Design review: a minibinder against a bacterial glycosyltransferase family 9 protein

The starting design is a 65-residue, three-helix minibinder that lays its first and third helices against a largely hydrophobic face of the target, a bacterial family 9 glycosyltransferase. No experiment backs this review: its structures and binding outcomes are all predictions.

Target sequence: MPSWNSARKLLCIRLDTTGDVVMTTPAIRALKTSYPDRQISLMTSTARAVIAPLIAEVDDLMIYDAPWLKATALRTSSAPDLVMIERLRQAEFDAAVIFTVYSQNPLPAALCCYLAEIPLRLAHT

Starting binder: SSVDIIDQVLALLVELAEGYDDPEEFLEEVKEILEELKKDDGNLDFTESEVFFFYRIYKKFVKKR

Predicted complex (target, then binder):
């Protein structure tokens, strides 16, 4: 049974475009420092993906423009969302950390993690 | 403990989504539940777009299974 102390493949989610994804760096660094072999994937928006490579502790990048956020262009199909969930399922993450700003609700991202069969979820504000 | 609250609310919303065939009825029920949860937590709030996303994705995912 996975636990936070033994979670090796970790998904970090920062989808909003109102904050700076670099502000997530201290938390990601702490997660890597606590378990150096931990594989950390960052899921972030297209707009923020350009600065994600500056975070040395991130081992993999996944781009997702969440339709529930105001900055995301309106979509008429949920197919991209289902494709993203399937990619997360195939990746077999042990845990997910959902980073939100104060005014944002982590539950839509938590649902995606639930459907992706990620057994541990944490909302960080 | 905050992990427990998110997981409990998630499980409740999933159960509710299974019970409704109309996304607007789901929205109304979710609003009532979140108002009660705000009395205890104060920071859990859904916009309508978040609720509709939740319902739509869950129903489509279950239908594919």
């Amino acid at each position: 049974m996975p636990s936070w102390n033994s979670a090796r493949k970790l998904l970090c989610i920062r989808l909003d475009t109102t904050g700076d994804v670099v502000m997530t760096t201290p938390a990601i660094r702490a997660l890597k420092t606590s378990y150096p072999d931990r594989q950390i994937s960052l899921m972030t928006s297209t707009a923020r993906a350009v600065i994600a490579p500056l975070i040395a502790e991130v081992d993999d990048l996944m781009i997702y423009d969440a339709p529930w956020l105001k900055a995301t262009a309106l979509r008429t199909s949920s197919a991209p969302d289902l494709v993203m969930i399937e990619r997360l399922r195939q990746a077999e993450f042990d845990a997910a950390v959902i980073f939100t700003v104060y005014s944002q609700n982590p539950l839509p991202a938590a649902l995606c993690c639930y459907l992706a069969e990620i057994p541990l979820r944490l909302a960080h504000t | 403990s905050s992990v427990d609250i998110i997981d409990q609310v998630l499980a409740l919303l999933v159960e509710l989504a299974e019970g409704y065939d109309d996304p607007e009825e789901f929205l109304e029920e979710v609003k009532e539940i979140l108002e009660e949860l705000k009395k205890d937590d104060g920071n859990l709030d859904f916009t309508e777009s978040e609720v509709f996303f939740f319902y739509r994705i869950y129903k489509k995912f279950v239908k594919k299974r």

On binder helix 1, V3 touches target L122, D7 forms a salt bridge with target R121, and L10 rests against target A110, L111, Y114 and R121. On helix 3, F53 sits among target P67, W68, D81, P108 and C112, while F54, I57, Y58 and F61 cover the target's L82, I85, L111 and L115. All mutations are in the binder, and each mutant is compared with the baseline, the best design up to that point.

Mutant 1. For S2K, I6Y, N43M and F53V, the predicted call is that binding is sharply down. The model finds no convincing placement for the binder. Binder S2 and N43 have little or no contact to lose, while I6 touches target P106. Valine would fill much less of the F53 site beside target W68 and P108, a plausible cause that this combination cannot isolate.

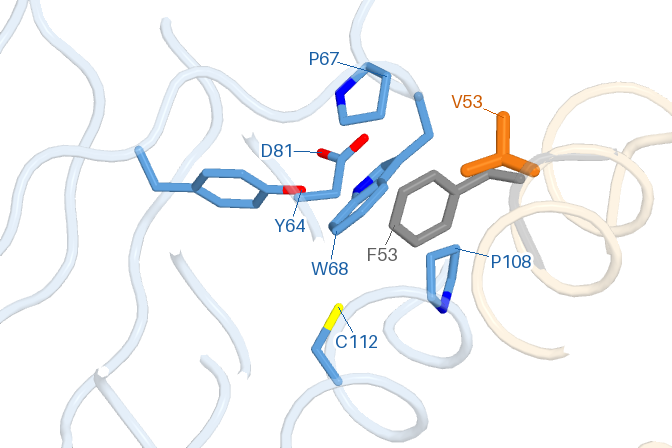
F53V beside target P67, W68 and P108, with the old side chain gray, the new one orange and target residues blue. The close-ups each come from a single predicted structure, whose polar contacts are dashed; some don't hold up in repeat predictions, and the text doesn't count them.

Mutant 2. The predicted effect of V14A, F46Y, K60R and F61Y on binding is detrimental, and no reliable pose emerges. Alanine shortens the side chain that meets target Y114. The tyrosines add hydroxyls where binder F46 lies against target L107 and P108, and F61 against target I85 and L115. Either lost packing or poorly accommodated polar groups could be responsible.

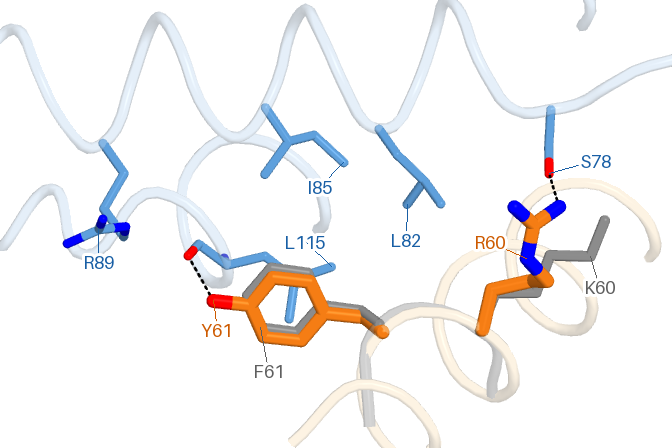
F61Y and K60R with target S78, L82, I85, R89 and L115.

Mutant 3. What S2A, F46L, S49L and I57R are expected to do to binding is weaken it greatly. The binder's position becomes uncertain. Leucine cannot keep the side-chain hydrogen bond from binder S49 to the backbone of target W68, and F46L gives up a ring. Arginine at 57 could pair with target D81, but may be a poor substitute for isoleucine against target L82.

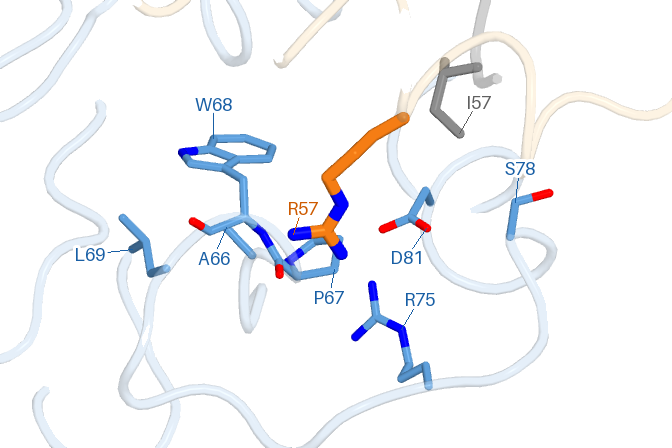
I57R laid onto the earlier design's pose, near target W68, S78 and D81.

Mutant 4. L13Q and F53M on the target: a probable large impairment, with no dependable pose. Binder L13 only grazes target L107, though glutamine there might disturb the binder's own packing. Methionine keeps position 53 hydrophobic but lacks the flat ring that fits beside target W68, which may matter more.

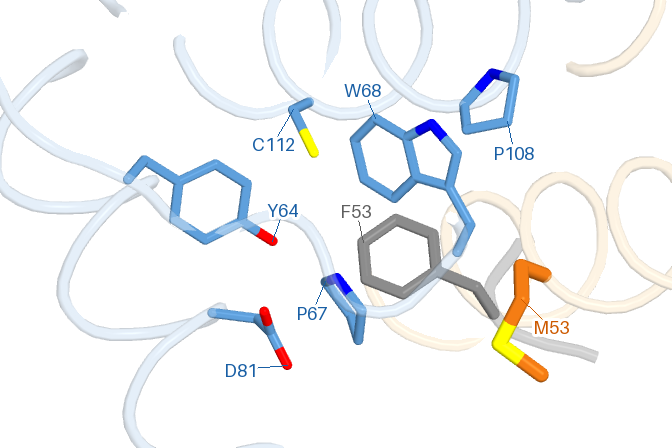
F53M laid onto the earlier design's pose, among target P67, W68, P108 and C112.

Mutant 5. The change is V3E, D7Y, F54W and Y58L, and the modelled hold on the target is much looser. No trustworthy complex forms. The mutations put a charge by target L122, remove the acid that pairs with target R121, and reshape both aromatics lying on target L111. Their separate costs are unknown.

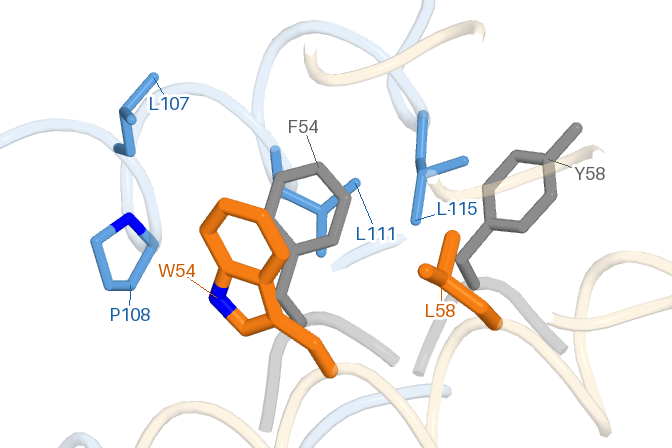
F54W and Y58L with target L107, P108, L111 and L115.

Mutant 6. F54M and F61H are predicted to make the binder bind the target better. Binder F54 touches only target L111, whereas M54 also reaches L107 and P108, suggesting that a flexible chain follows this surface more closely. Binder H61 keeps target L115 but gives up I85 and R89, and binder E50 gains a hydrogen bond to target N105. Both mutations enter the baseline, and the credit cannot be divided.

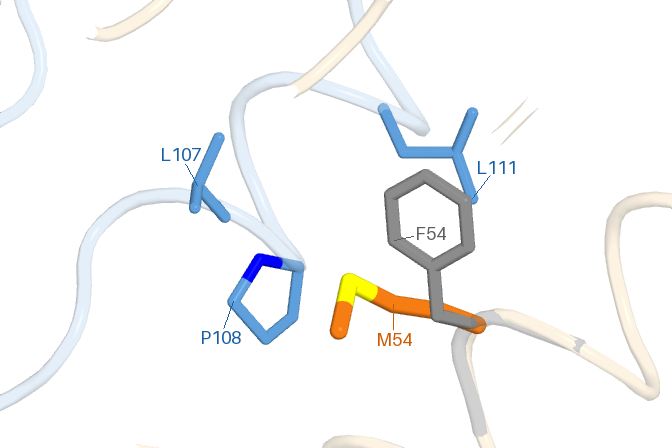
F54M against target L107, P108 and L111.

Mutant 7. For S49D and M54L, the computed call is that binding is steeply down. The pose is no longer well defined. Aspartate cannot donate a hydrogen bond to the backbone of target W68 as serine can. Leucine, shorter and branched, may fail to span target L107, P108 and L111 as methionine does.

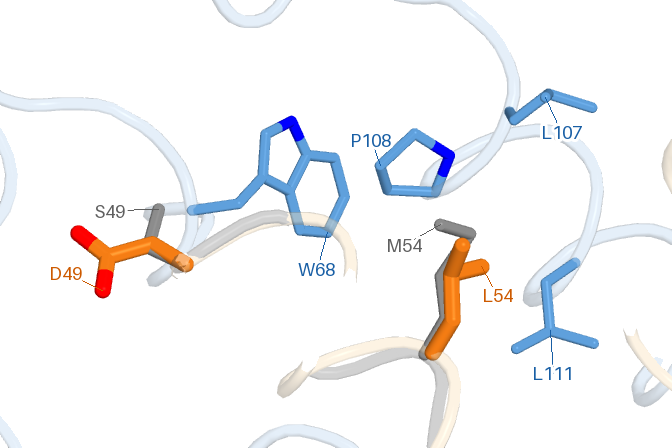
M54L and S49D with target W68, L107, P108 and L111.

Mutant 8. The modelled effect of I6F, D7E, E28K and G42I on binding is favorable. In the baseline, binder I6 touches target L107 and A123; phenylalanine extends this to P106, A110 and R121, a likely source of the gain. Binder E7 preserves the salt bridge to target R121, and positions 28 and 42 make no lasting target contact. Binder L13 settles onto target L107, while V3 slips from target L122. All four mutations carry forward.

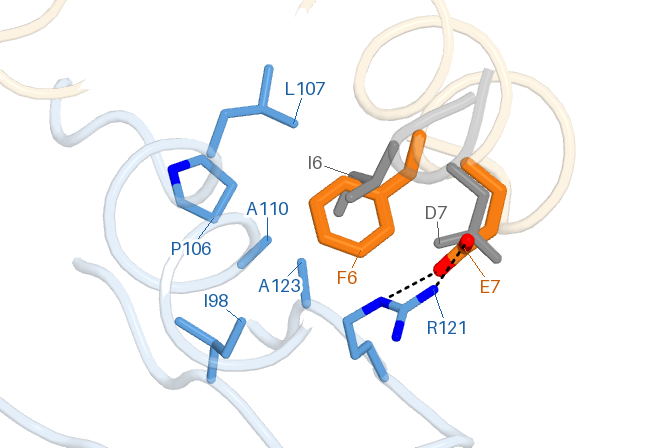
I6F and D7E near target P106, L107, A110, R121 and A123.

Mutant 9. What L10I and K64E do to predicted binding is weaken it severely. Isoleucine at 10 keeps target L107 and A110 but trades L111 and R121 for Y114. Binder L13 also loses target L107, and I57 loses target L111. Position 64 only skims target L82 in either form, so the likelier explanation is that branching near the backbone spoils the fit at 10.

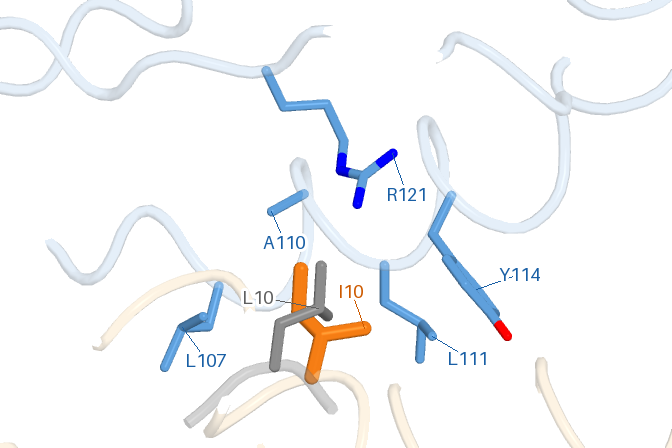
L10I with target L107, A110, L111, Y114 and R121.

Mutant 10. I33V and K60A on the target: a probable improvement. Binder position 33 has no stable target contact before or after. Alanine at 60 keeps the lysine's contact with target L82 and drops the one with S78. The contacts do not explain the gain. Both mutations join the baseline.

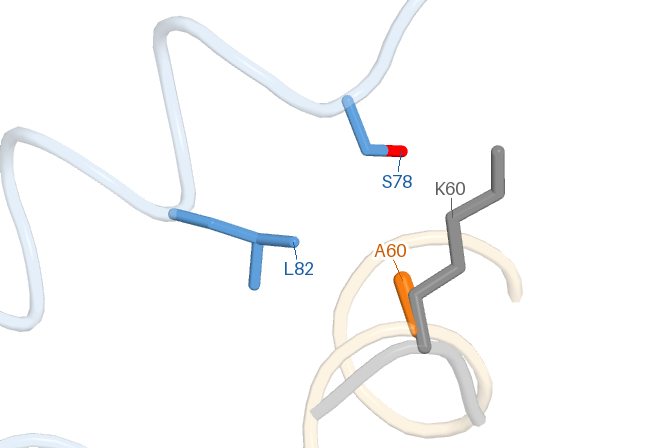
K60A beside target S78 and L82.

Mutant 11. With F6Y and R56Q, the predicted hold on the target is neither appreciably tighter nor looser. Tyrosine at 6 retains target P106, L107 and A123 but loses A110 and R121. Glutamine gives up binder R56's hydrogen bond to target S78 and salt bridge with D81. The contacts leave it unclear why these losses cost so little, and the baseline stays.

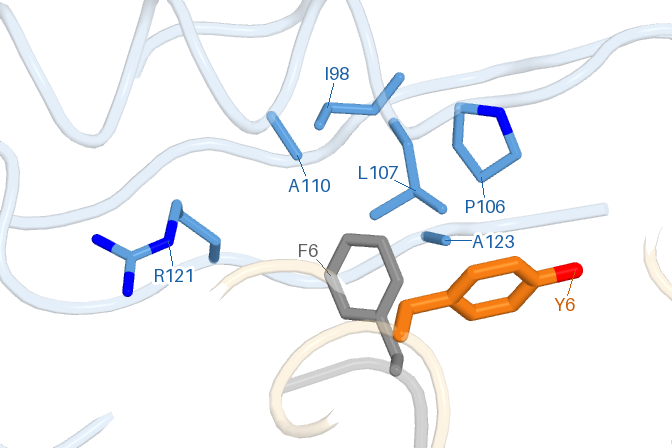
F6Y near target P106, L107, A110, R121 and A123.

Mutant 12. S49D and M54F are expected to make the binder bind the target worse. Binder position 49 now only brushes target W68, as serine or aspartate. Restoring phenylalanine at 54 shrinks that contact to target L111 alone, and binder V9 and L13 both come off target L107. This supports methionine at 54, though S49D clouds the comparison here as in mutant 7.

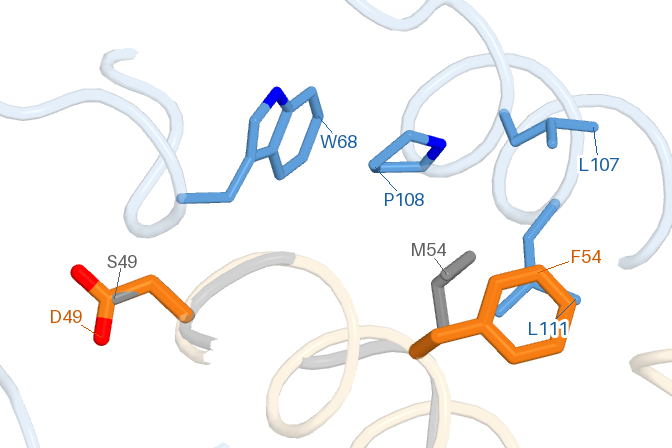
M54F and S49D with target W68, L107, P108 and L111.

Mutant 13. For Y58D and R65A, the predicted call is that binding is far down. Binder Y58 lies on target L115, which the short, charged aspartate scarcely reaches. Alanine at 65 removes a like-charge encounter with target R89, but also a salt bridge with target E86. Binder E50 loses its hydrogen bond to target N105. Uncovering the target leucine is a plausible part of the cost.

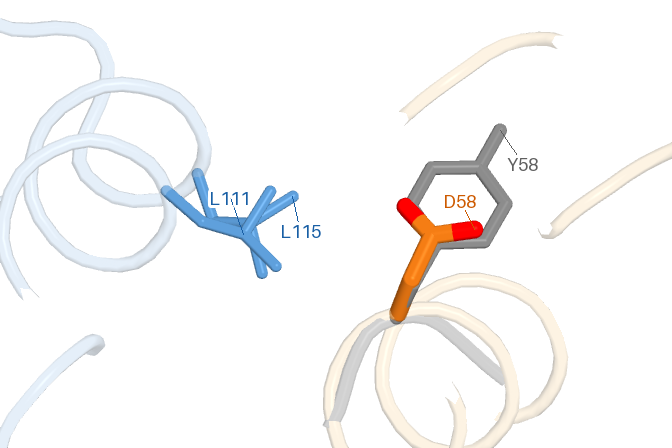
Y58D beside target L111 and L115.

Mutant 14. The computed effect of V3N, F6M and L34M on binding is favorable. Where binder V3 hardly meets target L122, asparagine rests against it and hydrogen-bonds to the backbone of target R121 and A123. An amide suits this strand because it can both donate and accept, so these bonds may explain the gain. Binder M6 keeps the phenylalanine's contacts except target A110, and position 34 stays off the interface. All three mutations are kept.

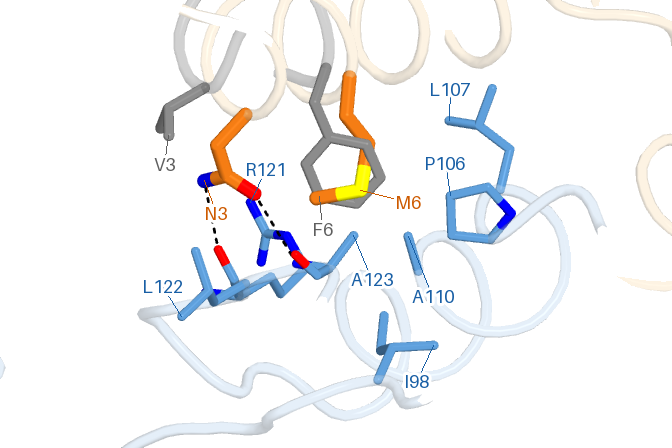
F6M and V3N with target P106, L107, R121, L122 and A123.

Mutant 15. What F46W, E50A and M54R are predicted to do to binding is weaken it drastically. The model cannot settle on a pose. Tryptophan adds bulk by target N105 and L107, and alanine removes binder E50's hydrogen bond to target N105. Arginine brings a charge onto the nonpolar patch of target L107, P108 and L111. Any of these could be costly.

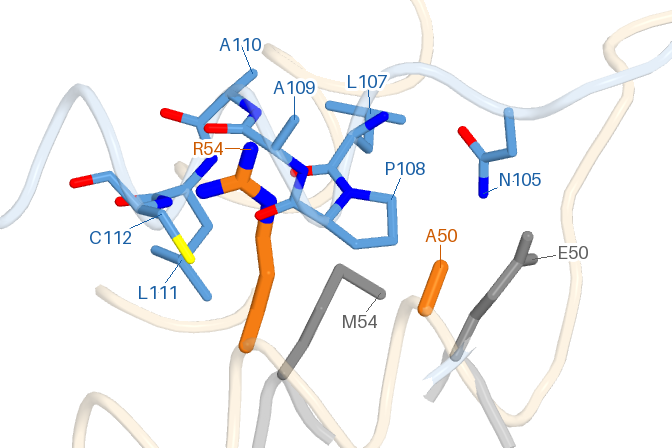
E50A and M54R laid onto the earlier design's pose, near target N105, L107, P108 and L111.

Mutant 16. L10Q and F53Y on the target: a probable major impairment. Tyrosine at 53 keeps the phenylalanine's contacts and adds a hydrogen bond to target Y64. Glutamine at 10, however, leaves target L107, A110, L111 and R121 for Y114, and binder L13 and V14 lose their target contacts. That points to L10Q as the main liability, although F53Y is never tested alone.

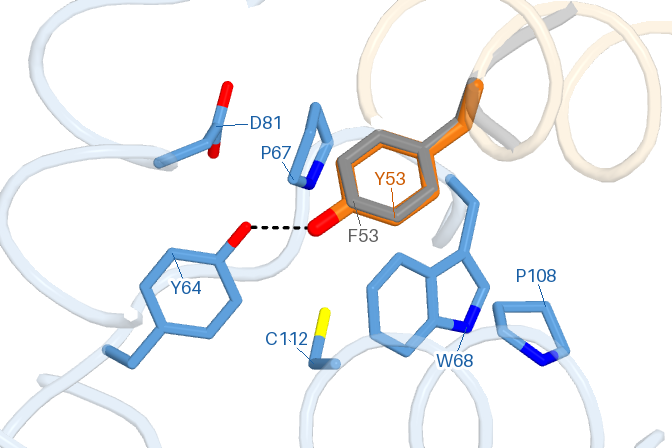
F53Y among target Y64, P67, W68, D81, P108 and C112.

The best design is mutant 14, which has a confidently modelled interface and is predicted to bind far better than the start. It carries V3N, F6M in place of the original I6, D7E, E28K, I33V, L34M, G42I, F54M, K60A and F61H.

Final binder: SSNDIMEQVLALLVELAEGYDDPEEFLKEVKEVMEELKKDDINLDFTESEVFFMYRIYKAHVKKR

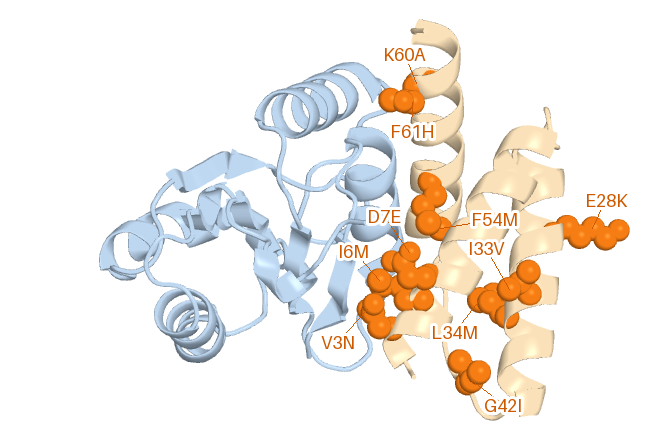
The final complex, with the target pale blue, the binder pale orange and side chains that differ from the start as orange spheres.

The predictions favor a binder that covers the target's hydrophobic stretch from P106 to L115 with closely fitting side chains. The central binder positions are leucine at 10, phenylalanine at 53 beside target W68, and methionine at 54 across target L107, P108 and L111. F46, I57 and Y58 extend that cover, and position 6 accepts methionine or an aromatic ring. Around the edge, the favored designs have asparagine at 3 for the target's strand backbone, an acid at 7 for target R121, and glutamate at 50 for target N105. Binder R56's salt bridge and a long side chain at 60 appear dispensable.

The predictions argue against isoleucine or glutamine at binder position 10, losing the ring at 53, and charges at 54, 57 or 58. Every mutant changes several residues, so these preferences remain inferences.